# Side-chain replacements in a minibinder for a helix-turn-helix protein

The target is a helix-turn-helix domain-containing protein from Bacillaceae.

Target sequence: MTVGERLKKLRLKKGYTQQFIADRLGIGRSNLGHIENDRVQLEPNYAEILSNLYDTTIEYIYTGEGVESVDPDIRTLNRAAKNMTPEQRRKAIKILEATFEDLFDDED

Starting binder: PSEEEVKEEFLKLAERIAKAAEKVLAKEDDDEEIKKAKKILRLAIFVFRAFQNFSPSQFGSAFSLVVNAASLTRKIRERLKAQ

Backbone model:
Amino acid sequence: MTVGERLKKLRLKKGYTQQFIADRLGIGRSNLGHIENDRVQLEPNYAEILSNLYDTTIEYIYTGEGVESVDPDIRTLNRAAKNMTPEQRRKAIKILEATFEDLFDDED
Amino acid sequence: PSEEEVKEEFLKLAERIAKAAEKVLAKEDDDEEIKKAKKILRLAIFVFRAFQNFSPSQFGSAFSLVVNAASLTRKIRERLKAQ
Repeated sequence: MTVGERLKKLRLKKGYTQQFIADRLGIGRSNLGHIENDRVQLEPNYAEILSNLYDTTIEYIYTGEGVESVDPDIRTLNRAAKNMTPEQRRKAIKILEATFEDLFDDED
Repeated sequence: PSEEEVKEEFLKLAERIAKAAEKVLAKEDDDEEIKKAKKILRLAIFVFRAFQNFSPSQFGSAFSLVVNAASLTRKIRERLKAQ
């Protein structure tokens, strides 16, 4: 399933028209049609808006990996991320770096 | 730490992961599952590089994108070693 096909499926599942979504994105309906038909690449700023409207994640929209709709546990995690202090975010970054340290053995 | 310092640290880590992913993407493969995984990884790298101007409220989304790219990079690397 392509990005455009997934966007169309998500829109129809919510019962939204192309015009409704295009208005929310500040674009023309025909441009949304091009995005849903994979003729125009989806910009990240639009993906963020659509993830909120479709109750999903930017990750799912682009990759098809993860859950189609936001799990309550994921929603809780995203809420915690909004409230993280800079110090808490730095800790999360250090954990990420340590978790995938094996990927960095070949750096020069 | 300031918001800008933390964002810079995150973006540096994300780029290190992208570089590791590019090394894996450059390796030859004949497996259709590896080819599919590589297409997904290329898209993930493109998205998080384009998403560099994220706000603090978007940190969770940016973090998840990078985690998935790193995880997929490791998975492809391991499968390439097994073939």

All structures and binding effects here are computed estimates that await experimental testing.

## Binder helix 2 beside target Y62

If you tried E to M at position 5, I to R at 40 and V to A at 47 in the binder, what outcome would you anticipate?

Prediction: Essentially no change. R40 trades packing on target T63 for a salt bridge with target E65, A47 still meets target Y62, and M5 only grazes target R90. The starting binder remains the working design.

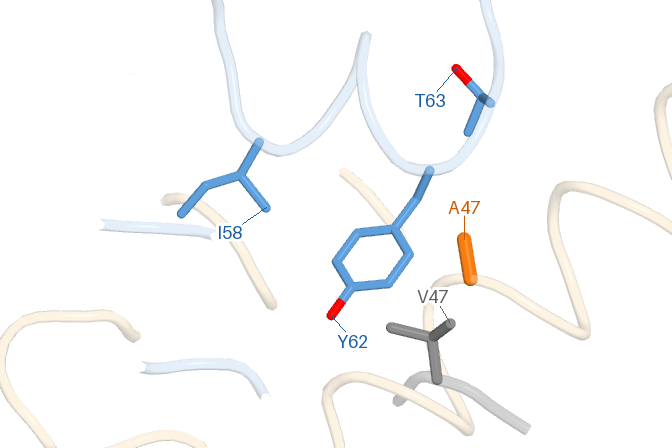
V to A at position 47 near target I58, Y62 and T63, with the old side chain gray, the new orange and the target blue. Throughout, dashed lines are the polar contacts of just the one model drawn; the text counts only contacts that most of the models share.

Statement: L to N at position 11, V to A at 47 and S to T at 71 would impair recognition of the target. True?

Prediction: Not true; recognition stays steady. Position 11 has no stable target contact either way, A47 keeps target Y62, and T71 loosens from target F100. None is retained.

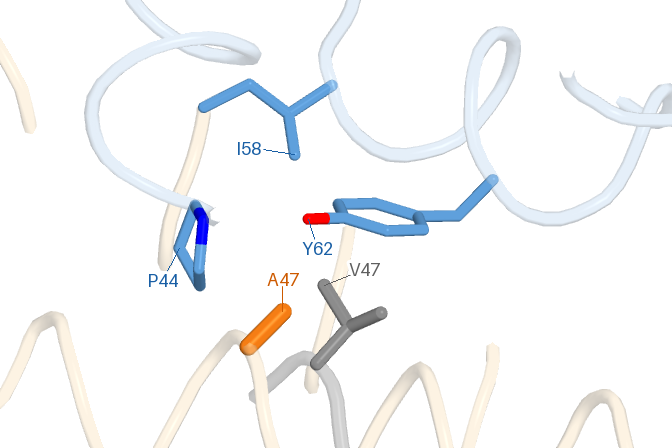
V to A at position 47 near target P44, I58 and Y62.

## Binder helix 3 and its neighbors

Suppose F to L at position 10, G to P at 60 and V to S at 67 were present. Would binding become poorer?

Prediction: No, better. L10 preserves packing on target I93. P60 rests against target A81 and K82, where glycine offered little surface. S67 stays beside target L96 and adds a hydrogen bond to target N78. Their shares cannot be separated, and all enter the working design.

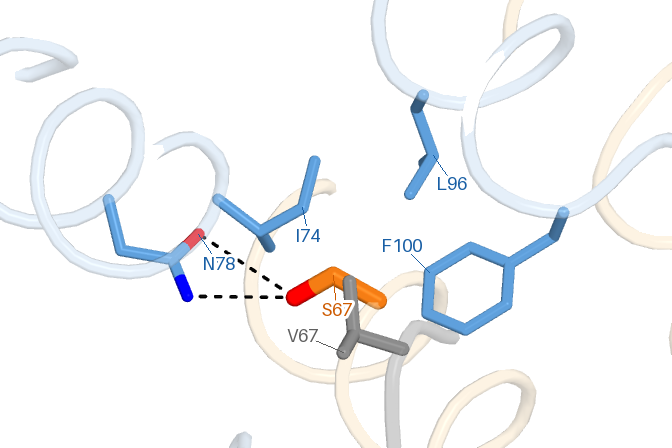
V to S at position 67 near target I74, N78, L96 and F100.

What would you anticipate from I to M at position 17, L to F at 43 and L to S at 72?

Prediction: A steep decline, with no reliable binding arrangement. The original residues lie against target F104, Y62 and V67, respectively. Reshaping or removing this hydrophobic surface may spoil the fit, but no single culprit emerges.

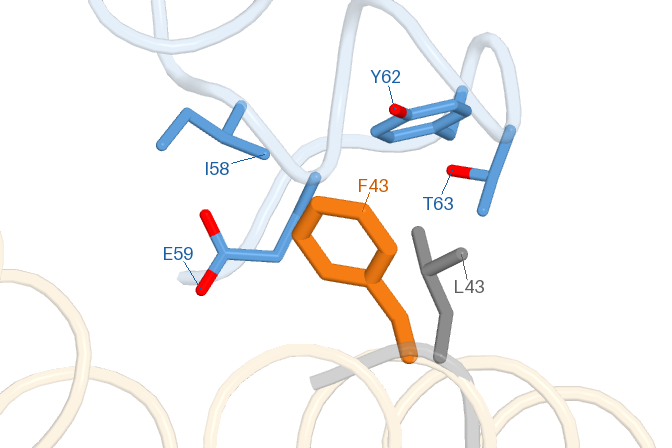
L to F at position 43, overlaid on the working design's pose, near target I58, E59, Y62 and T63.

Statement: A to G at position 70 would impair recognition. True?

Prediction: True, severely. The methyl group of A70 sits against target F100, whereas glycine hardly reaches it. Glycine's flexibility may also destabilize the helix.

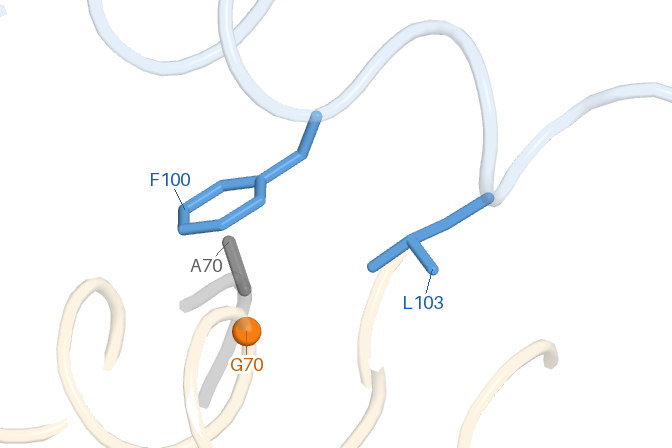
A to G at position 70 near target F100 and L103.

Suppose A to Y at position 70 were present instead. Would binding become poorer?

Prediction: Yes, much poorer, and the mutant cannot be placed with confidence. Together with glycine, this suggests that the space beside target F100 needs filling but has no room for a ring.

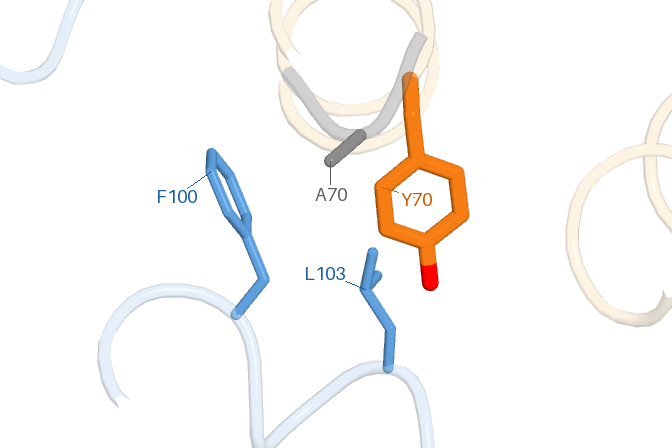
A to Y at position 70, overlaid on the working design's pose, near target F100 and L103.

If you tried V to L at position 6 and F to Y at 51, what would you expect?

Prediction: A decline. L6 keeps target P86 and R89 and adds R90, but Y51 only brushes target E48, and binder S61 loses its hydrogen bond to that glutamate. The added hydroxyl may disturb this patch, although the replacements are not tested separately.

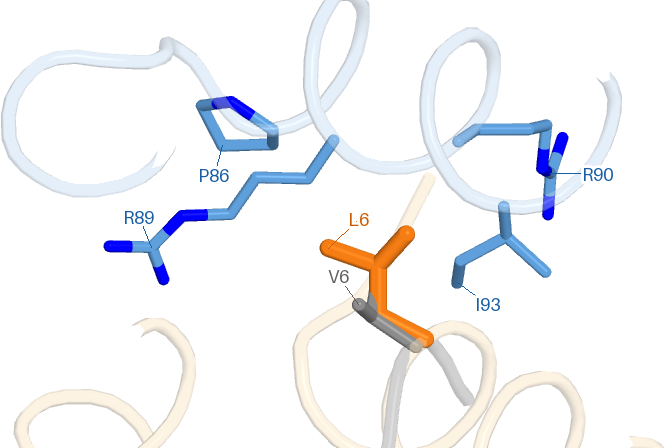
V to L at position 6 near target P86, R89, R90 and I93.

Statement: S to T at position 71, on its own, would impair recognition. True?

Prediction: Not true; recognition improves. The side chain's contacts shift from target F100 to target V67 and V70, whose hydrophobic surfaces plausibly suit the added methyl. Its earlier appearance in a neutral mutant involved different companions and a different background. T71 joins the working design.

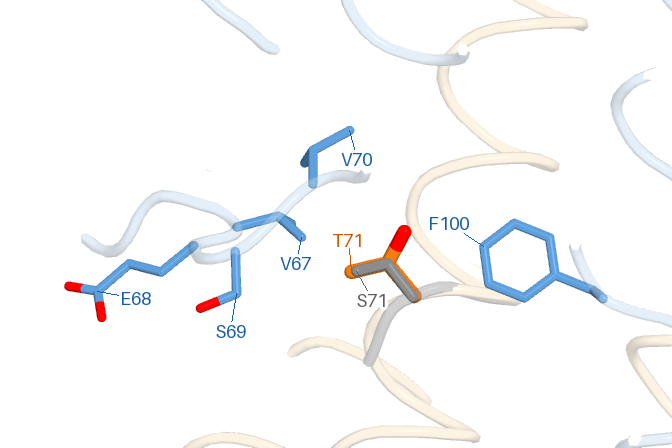
S to T at position 71 near target V67, E68, S69, V70 and F100.

Suppose V to L at position 47 and S to Q at 64 were present. Would binding become poorer?

Prediction: No, better. Where valine meets target I58 in the working design, leucine also spans target P44 and Y62. Q64 lies against target N78, which serine scarcely reached. Greater reach may help at either site, and both replacements are carried forward.

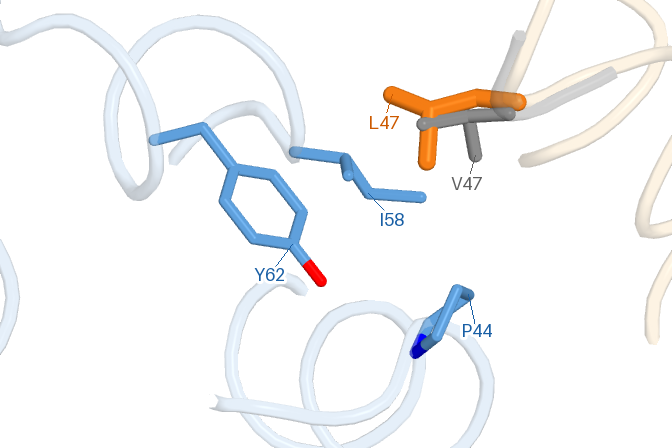
V to L at position 47 near target P44, I58 and Y62.

What would you anticipate from E to Q at position 9 and S to D at 67?

Prediction: A large decline, with no dependable pose. Neutral glutamine cannot keep the salt bridge from E9 to target R90. Aspartate puts a charge where S67 bonds to target N78 beside hydrophobic L96. Either could be costly.

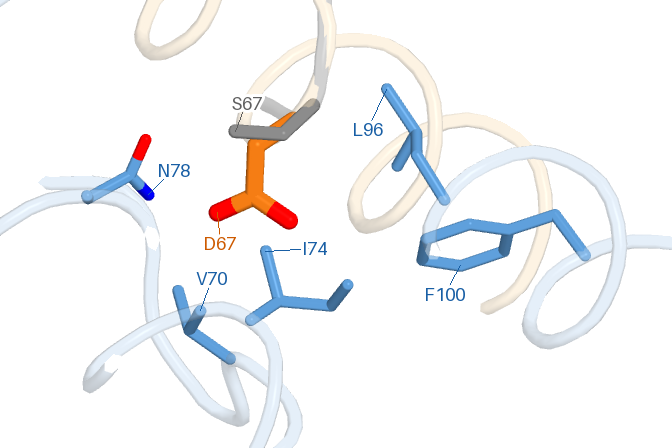
S to D at position 67, overlaid on the working design's pose, near target V70, I74, N78, L96 and F100.

## Hydrophobic patches and their polar edges

Statement: I to L at position 17 would impair recognition. True?

Prediction: True, recognition is impaired. I17 nestles against target F104, while leucine only skims target L103 and F104. These side chains are isomers, so branching appears to matter beyond hydrophobicity alone.

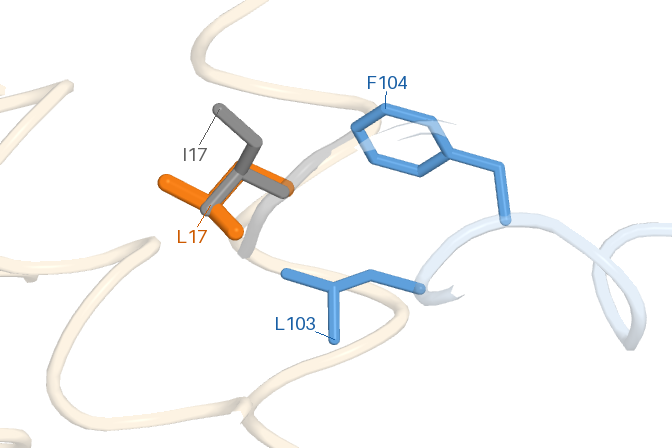
I to L at position 17 near target L103 and F104.

Suppose L to A at position 47, F to I at 51 and Q to S at 64 were present. Would binding become poorer?

Prediction: Yes, far poorer. A47 gives up target I58 and Y62, I51 has no lasting target contact, and S64 falls back from target N78. Since alanine at 47 was tolerated in earlier mutants retaining F51, the loss may reflect position 51 or the combined shrinkage.

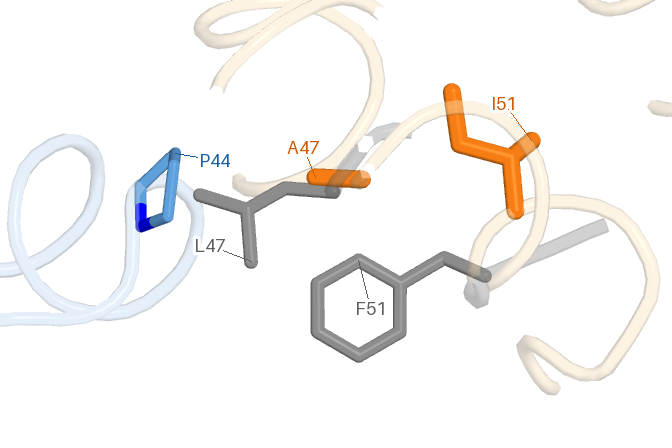
F to I at position 51 and L to A at 47 near target P44, with the earlier binder overlaid on the mutant's pose.

If you tried only F to L at position 51, what would you expect?

Prediction: A decline. The phenyl ring covers target P44, N45, E48 and I58, all of which leucine touches only lightly. A broad, flat face seems to suit this surface.

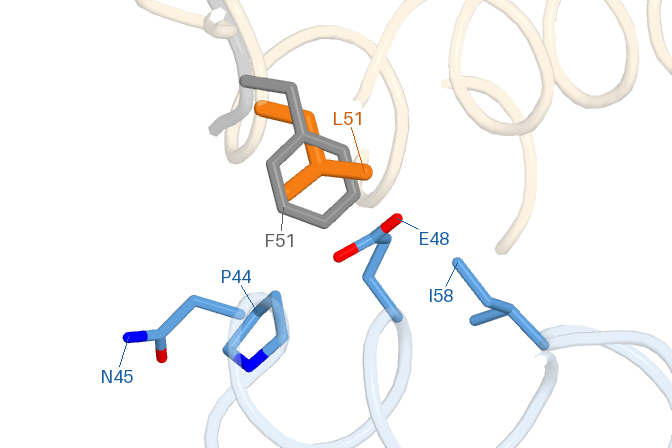
F to L at position 51 near target P44, N45, E48 and I58.

Statement: R to N at position 16 and P to N at 60 would impair recognition. True?

Prediction: True, greatly, and the binding mode becomes uncertain. R16 forms salt bridges with target E97 and E107 and leans on target F104; asparagine lacks its charge and length. The proline ring against target A81 and K82 also goes, so responsibility is unresolved.

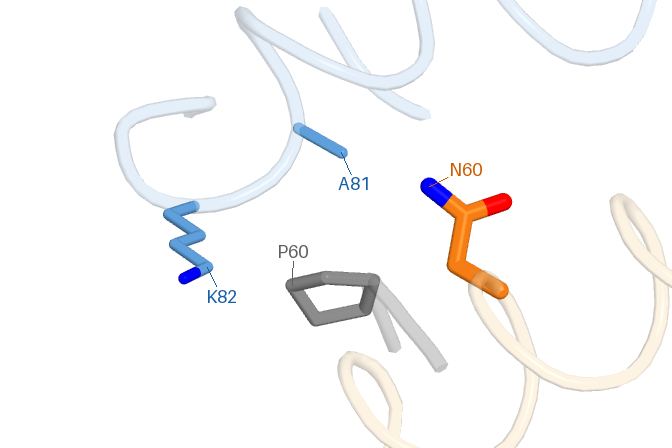
P to N at position 60, overlaid on the working design's pose, near target A81 and K82.

Suppose A to V at position 20 were present. Would binding become poorer?

Prediction: Yes, poorer. Valine keeps target L103 and adds F104, but binder K23 loses its hydrogen bond to the backbone of target D106. The extra bulk may nudge this edge out of alignment.

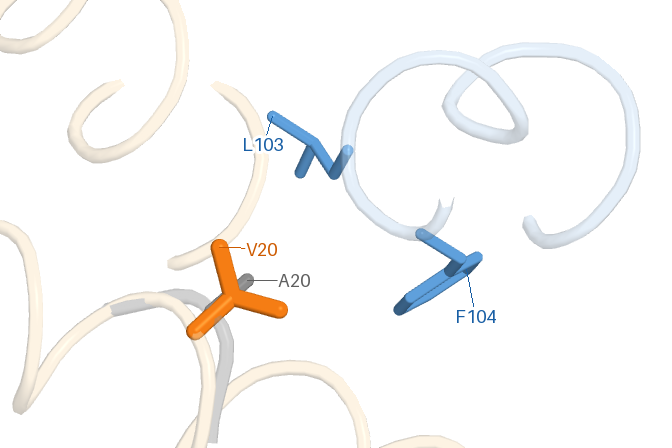
A to V at position 20 near target L103 and F104.

What would you anticipate from P to L at position 1 and R to I at 16?

Prediction: A sharp decline, without a credible pose. P1 normally rests on target P86, E87 and R90, and isoleucine cannot form the salt bridges of R16. Both mutants lacking that arginine fare badly, which implicates it without isolating it.

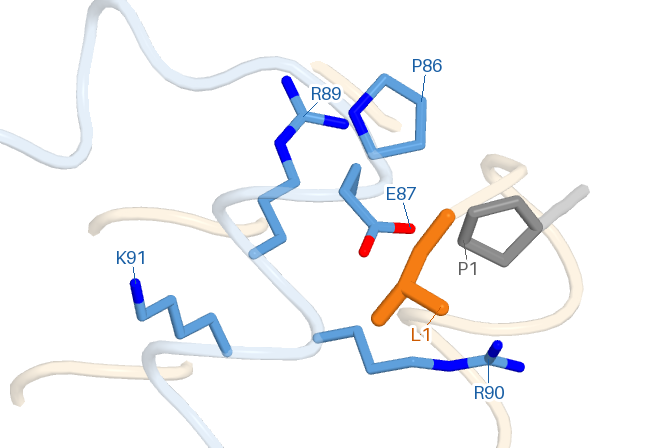
P to L at position 1, overlaid on the working design's pose, near target P86, E87, R89 and R90.

Statement: F to D at position 51 would impair recognition. True?

Prediction: True, drastically; no trustworthy complex emerges. Aspartate removes the ring covering target P44 and I58 and would bring a negative charge near target E48. Lost packing and repulsion probably both contribute.

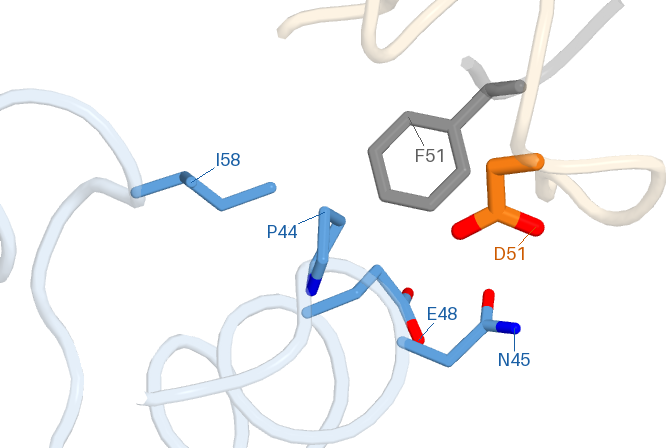
F to D at position 51, overlaid on the working design's pose, near target P44, N45, E48 and I58.

Suppose S to I at position 61 and S to I at 67 were present. Would binding become poorer?

Prediction: Yes, much poorer. I61 gains target I58, and I67 gains target V70 and I74, but the serine hydrogen bonds to target E48 and N78 disappear. Binder L47 and F51 also leave target P44. Added bulk may displace helix 2 while replacing useful polar contacts.

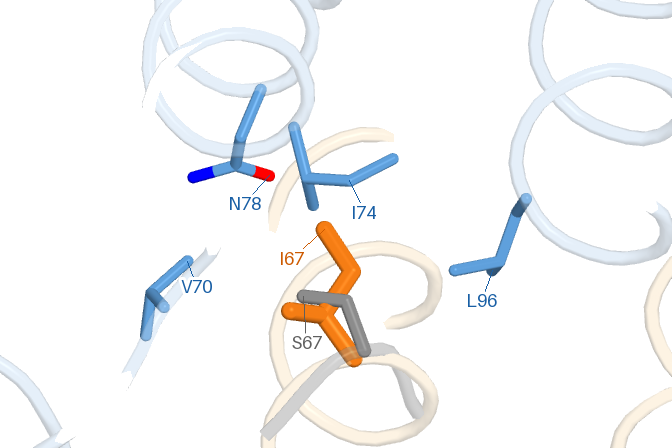
S to I at position 67 near target V70, I74, N78 and L96.

## What this target wants from a binder

The best design carries L10, L47, P60, Q64, S67 and T71. It is predicted to bind far better than the starting binder, with a confidently modelled interface.

Final binder: PSEEEVKEELLKLAERIAKAAEKVLAKEDDDEEIKKAKKILRLAIFLFRAFQNFSPSQFPSAFQLVSNAATLTRKIRERLKAQ

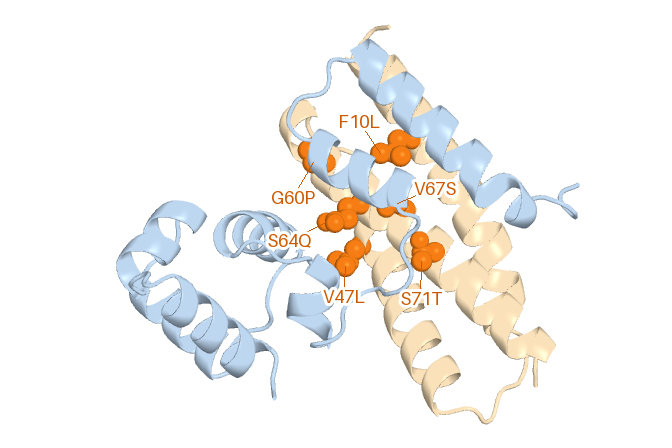
The final complex, with the target pale blue, the binder pale orange and side chains that differ from the start as orange spheres.

The predictions favor closely fitted side chains. Individual replacements support binder F51 over the target's P44 and I58 patch, I17 against target F104, A20 beside target L103, A70 against target F100, and T71 against target V67 and V70.

Evidence from combined replacements is less specific. It favors binder L47 reaching target Y62, P60 on target A81 and K82, Q64 beside target N78, and small hydrogen-bonding serines at 61 and 67. It also supports keeping complementary charges, with binder R16 facing target E97 and E107, and binder E9 facing target R90.

The predictions argue against glycine or a large ring at 70, extra bulk at 20, leucine at 17, and a smaller or charged residue at 51. Extra hydrophobic contact is not enough when it comes with lost hydrogen bonds or disturbed packing nearby.